Our target was ThiS from Paraglaciecola, a small sulfur carrier protein of thiamine biosynthesis. Its site was a stretch of beta strands with the adjoining loops and a short helical segment.

Here is the target sequence: MITIQFNGEPHQLKAQALPEVLLELGAPQMCAVAVNGQFVPKNEHNSVILQDADSLDAFTPMQGG

And here is the 85-residue minibinder we started from: DDDRRLVRKLQRILRKLIRLFREFFKEEEKKKKGHHHHHHEVIELIKAVESLAKAASKSKNENIIEMAEFAARLAKQLARRLAAA

Predicted starting complex, target first:
């Protein structure tokens, strides 16, 4: 398990691969993602592995807009 | 090369947009207005995004186009939140 900052809040995760992390967090498929402040294009999601204490920013709050 | 400069500028602007958007969300959740200094920064970032998005739309690099489209969507949503405030 790892602990990441998701939109500024700590979350414990079983997954580390970015697509699986997004599914575990319930993030929309079309959400925009930045890891440690760097934008990750959709075609690079499969190559991103999160580490403990990483910061993940996604726009799940945008589902209200 | 031009694409590398565009990527660096877009990443820098996206980092700022993401941070501001997250702070807007947190302040909206708490019903708090503590970001009046950020209004000028948001306006400047919106203008910068629009300019960079036009330049990026001419790129053949799909990742640059995706990055620029995302930045434009963020800037539009921030502009809507500023107008609603």
């Amino acid at each position: 398990m790892i602990t990441i900052q998701f939109n500024g809040e700590p979350h414990q995760l079983k997954a580390q691969a970015l697509p699986e992390v997004l599914l575990e967090l319930g993030a929309p498929q079309m959400c925009a993602v930045a890891v440690n402040g760097q934008f990750v294009p959709k075609n690079e999601h499969n190559s991103v592995i999160l580490q403990d204490a990483d910061s993940l920013d996604a726009f799940t709050p945008m589902q209200g807009g | 090369d031009d694409d590398r400069r565009l990527v660096r500028k877009l990443q820098r602007i996206l980092r700022k947009l993401i941070r501001l958007f997250r702070e807007f969300f947190k302040e909206e959740e708490k019903k708090k207005k503590g970001h009046h200094h950020h209004h000028h920064e948001v306006i400047e970032l919106i203008k910068a995004v629009e300019s960079l998005a036009k330049a990026a739309s001419k790129s053949k690099n799909e990742n640059i186009i995706e990055m620029a489209e995302f930045a434009a969507r963020l800037a539009k949503q921030l502009a809507r939140r500023l107008a609603a405030a």

On the target, A32, F39 and F59 formed a nonpolar patch, with D57 at one edge and P41 through E44 at another. The binder faced this surface with helices 1 and 3. Each candidate was made from the best design so far, which I'll call the parent sequence, and compared with it. Every gain, loss and tie I describe, like every structure, was computed rather than measured.

We began with the binder mutations I18F and E66D, and the candidate came out behind in the prediction. I18, on helix 1, had rested against the target's D57 and F59. E66, on helix 3, had lain along the target's F39, P41 and K42, hydrogen bonding to the K42 backbone. A shorter aspartate might miss that bond, but without a reliable model of the complex, neither mutation could be singled out.

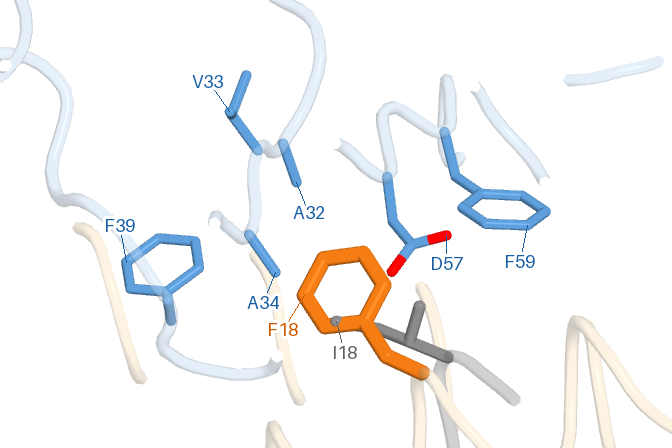
Here is I18F beside target A32, V33, A34, F39, D57 and F59, with the old side chain gray, the new one orange and the target's residues blue. The close-ups each come from a single predicted structure, whose polar contacts are dashed; the text counts only contacts that most of the models share.

Next came F25I, on helix 1, and the predicted effect was neutral. Neither side chain kept a lasting contact with the target, so there was apparently little to lose.

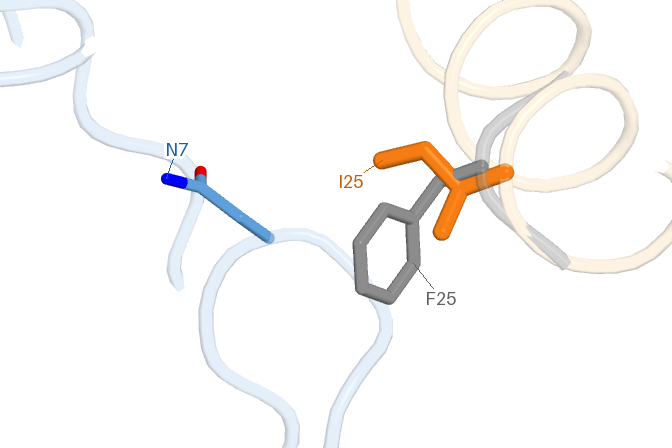
F25I is shown with the target's N7.

Q77N, on helix 3, left predicted binding about where it was. The glutamine had only grazed the target's M62, and the shorter asparagine had no stable partner. The binder's Q11 also lost its packing against target F39, at no evident cost.

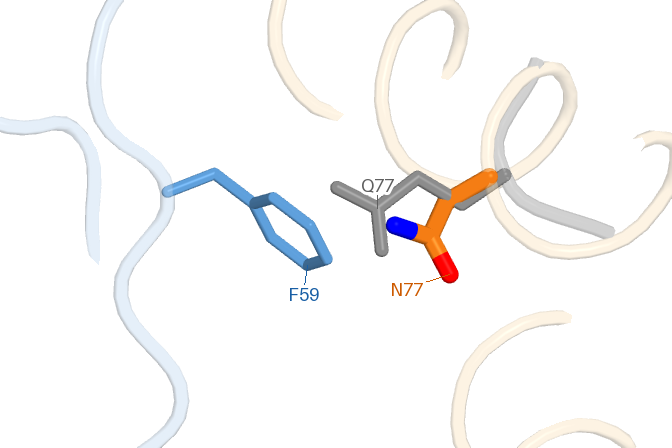
Q77N appears with the target's F59.

F70K was strongly disfavored by the calculation. The ring of F70 had extended from helix 3 onto the target's A32, F39 and F59, and the lysine variant could not be placed with confidence. My reading is that a charge suited this patch badly, since burying it means stripping away water with no opposite charge to compensate.

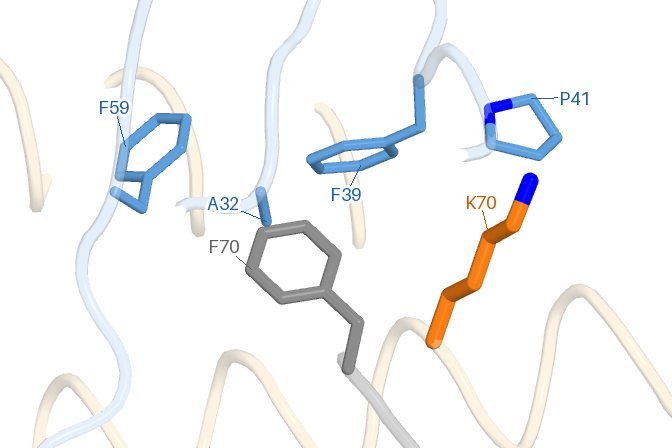
This view shows F70K with target A32, F39, P41 and F59.

Pairing K26E with N63H gave a poorer predicted binder. K26, on helix 1, had no regular partner, whereas N63, on helix 3, had touched the target's P41 and hydrogen bonded to N43 and E44. That made the histidine the likelier cause, although the mutations came together and the new complex was uncertain.

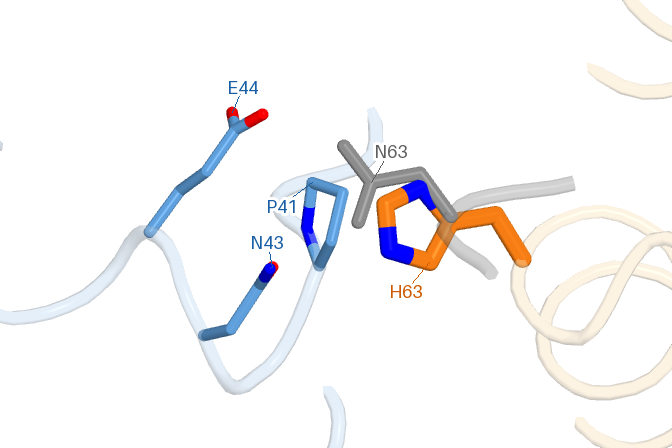
N63H is drawn with target P41, N43 and E44.

L74F and R80M, both on helix 3, came out level in the prediction. L74 had leaned on the target's F59, while the phenylalanine only brushed D57. R80 had just reached the target's G65, and methionine did not keep that contact. Neither original contact seemed essential.

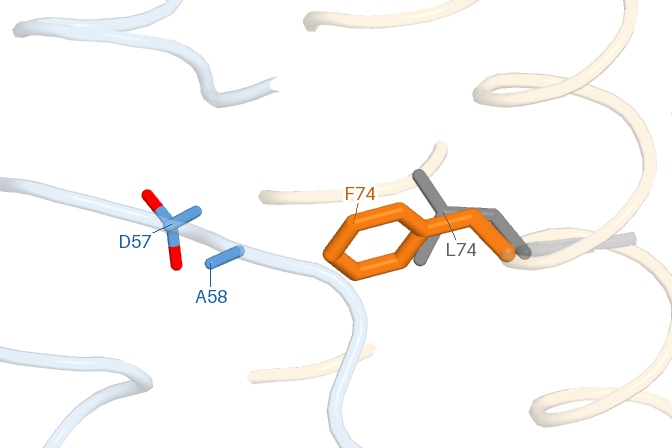
Here we see L74F with target D57 and A58.

The combination of R15I and I18Y was predicted to impair binding. On helix 1, R15 had lain against the target's G37, and I18 against D57 and F59. The candidate gave no dependable binding arrangement. Losing arginine's reach or burying a tyrosine hydroxyl could each have been costly, but I can't separate the two.

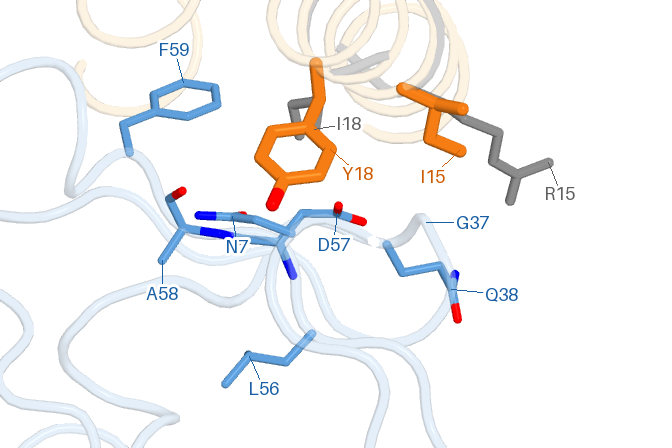
I18Y and R15I are shown with target N7, G37, Q38, L56, D57, A58 and F59.

For F25I with N63G, the predicted effect was negative, and the binder's placement was uncertain. F25I alone had been neutral, which pointed to position 63. Glycine has no side chain to replace asparagine's contacts with the target's P41, N43 and E44, and it also tends to loosen a helix.

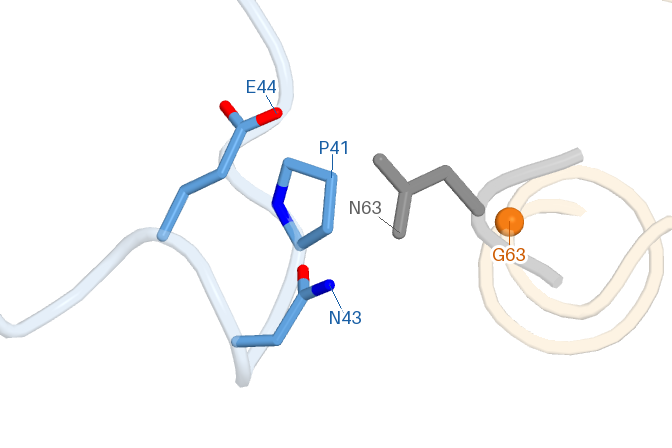
N63G appears beside target P41, N43 and E44.

Q11W together with N63T was disfavored by the calculation. Q11, on helix 1, had packed against the target's Q38 and F39 and hydrogen bonded to the F39 backbone. Tryptophan is much bulkier, and threonine at 63 has less reach toward the target's N43 and E44. Either could have disrupted hydrogen bonding, though no trustworthy structure showed which.

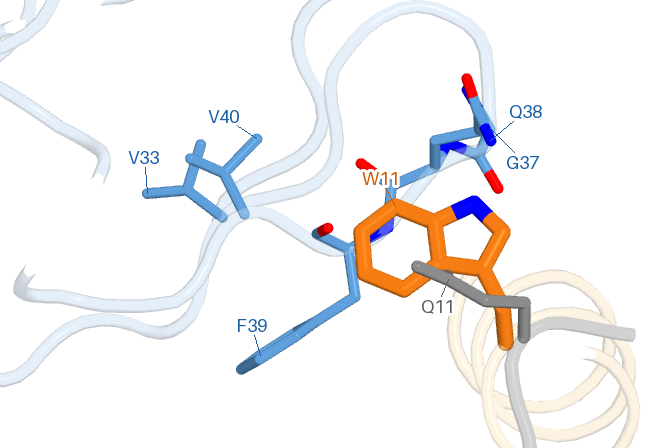
Q11W is drawn among target V33, G37, Q38, F39 and V40.

R80L made no appreciable difference to the prediction. The faint contact with target G65 went, as did the packing of binder Q11 on target F39, and the binder's E29 came near the like-charged E9 of the target. Again, position 80 looked peripheral.

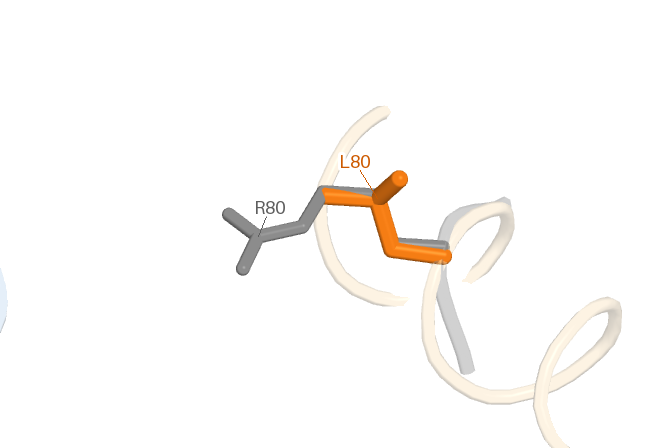
R80L is shown with no target residue near enough to draw.

I18L was neither favored nor disfavored by the calculation. Leucine kept the contact with the target's D57 but not F59, and the binder's E66 came off target P41. A nonpolar side chain of the same size was apparently an adequate substitute.

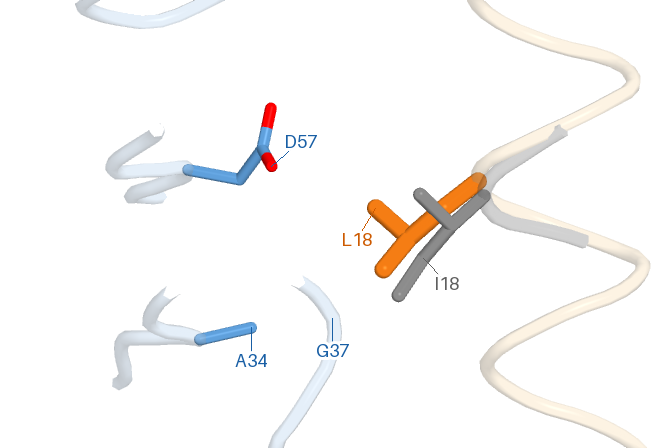
This is I18L with target A34, G37 and D57.

With M67L and R80Y, the prediction was a tie. Leucine at 67, on helix 3, covered the target's F39 as methionine had, and tyrosine at 80 found no lasting partner. The binder's E66 gained a salt bridge to target K42, and its F70 reached target V33 and A34, but Q11 and E66 lost some packing. Perhaps these changes cancelled. The starting design remained the parent sequence.

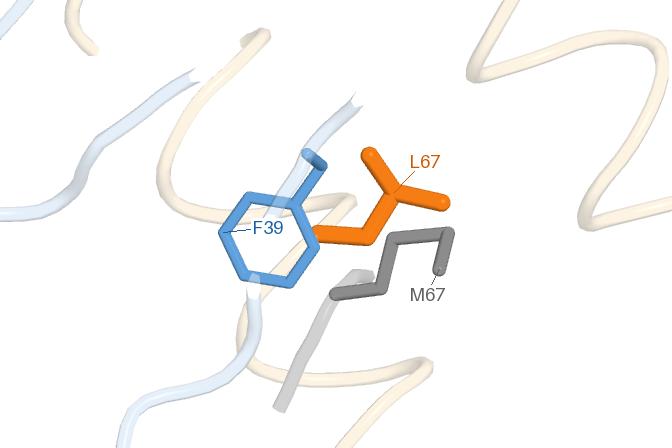
M67L is shown against the target's F39.

F21L, on helix 1, came out far ahead in the prediction. Both side chains rested on the target's F59, so that contact alone did not explain it. Elsewhere, the binder's Q11 gained hydrogen bonds to the target's G37 backbone and Q38, and its R15 also bonded to Q38. In exchange, binder Q11 and E66 lost packing on target F39 and P41, respectively, and binder N63 lost its bond to N43. The smaller leucine may have let helix 1 settle more comfortably. F21L was carried forward.

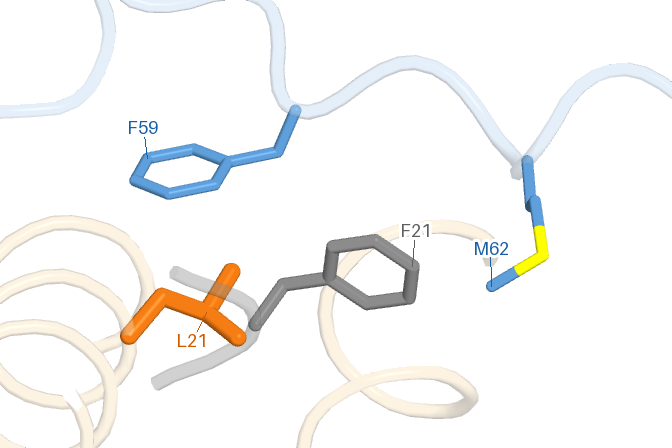
F21L appears with target F59 and M62.

On this new parent sequence, I18F with F25T was predicted to improve binding. I18 had by now touched only the target's D57, whereas F18 spread across A32, V33, A34, F39, D57 and F59. F25 had come to lie against target E9, and threonine merely skimmed F59. The binder shifted, its R15 bonding to the target's G37 backbone and its R22 moving from G8 to N7, while its Q11 traded the new hydrogen bonds for packing on F39.

The ring filling the nonpolar patch is an appealing explanation, but I18F was never tested alone, and it had come out behind alongside E66D with F21 still present. Its value may have depended on its company. Both mutations joined the parent sequence.

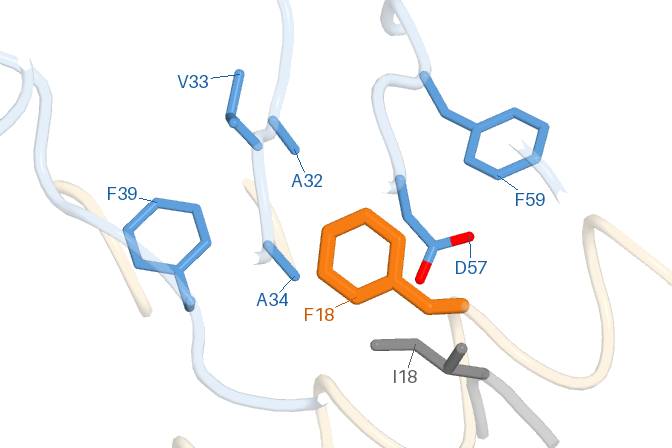
I18F is shown with target A32, V33, A34, F39, D57 and F59.

F70T had essentially no predicted effect. The ring had covered the target's C31, A32, F39 and P61, and threonine kept only F39. The binder's L74 picked up P61, while its R15 lost the bond to G37. Perhaps F18 now covered enough of the patch, or perhaps the earlier trouble with lysine had come mainly from its charge. F70 stayed.

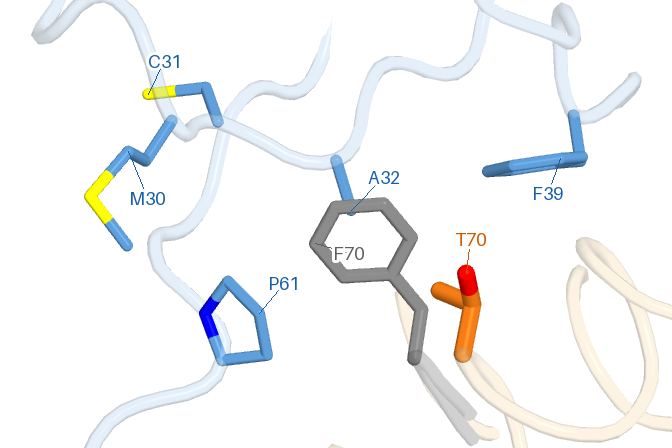
Here is F70T with target M30, C31, A32, F39 and P61.

N63L produced a poorer predicted binder. Leucine still touched the target's P41 but could not hydrogen bond to N43 or E44, and the binder's Q77 lost its packing on target M62. Because this mutation came alone and roughly preserved size, it was the clearest sign that asparagine's polar amide mattered.

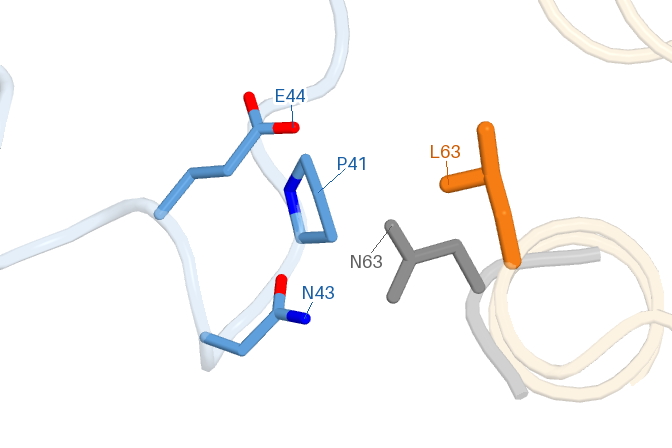
N63L is drawn beside target P41, N43 and E44.

E29R, on helix 1, came out even with the parent sequence in the prediction. Glutamate had had no steady partner, and arginine formed a salt bridge with the target's E9. Meanwhile, binder L74 gained target P61 and binder Q77 lost M62. Salt bridges at an interface's rim often add little because water competes for the charges, which may have applied here.

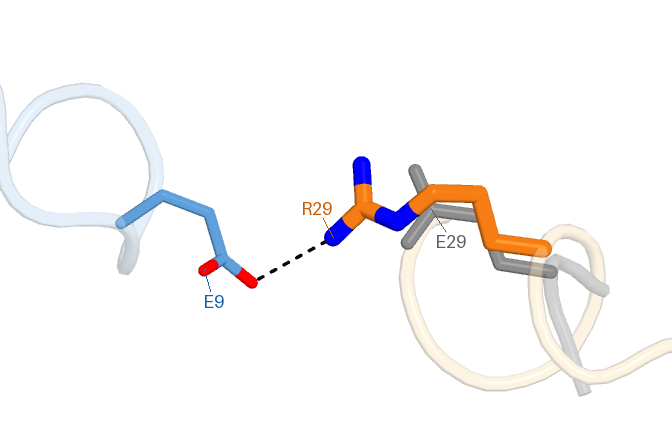
E29R is shown with the target's E9.

The best design overall therefore carried I18F, F21L and F25T. It came out far ahead of the start in the prediction, with a confidently modelled interface.

This was its sequence: DDDRRLVRKLQRILRKLFRLLREFTKEEEKKKKGHHHHHHEVIELIKAVESLAKAASKSKNENIIEMAEFAARLAKQLARRLAAA

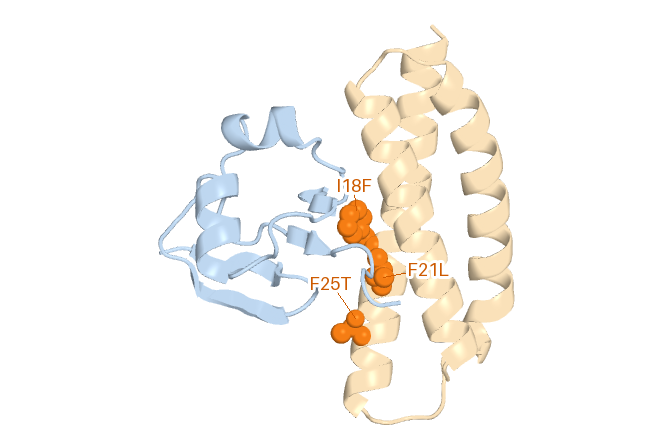
The whole final complex is shown with the target pale blue, the binder pale orange and the side chains changed from the start as orange spheres.

So what did this target want from a binder? The predictions favored nonpolar cover over its A32, F39 and F59. On the binder, that meant leucine rather than phenylalanine at 21, and phenylalanine at 18 in the company of L21 and T25, with L14 and M67 against target F39. Position 70 accepted phenylalanine or, in the final setting, threonine.

Around that core, the favored design kept polar side chains. The best supported was the binder's N63, bonding to target N43 and E44, since every candidate replacing it fell behind. Binder Q11, R15 and E66 bonded to the target's backbone, and R22 paired with target D57, although none was tested alone. Mutations at 29, 74, 77 and 80 changed little. The predictions argued against lysine at 70, against giving up the amide at 63, and against assuming that an added contact must make a better design.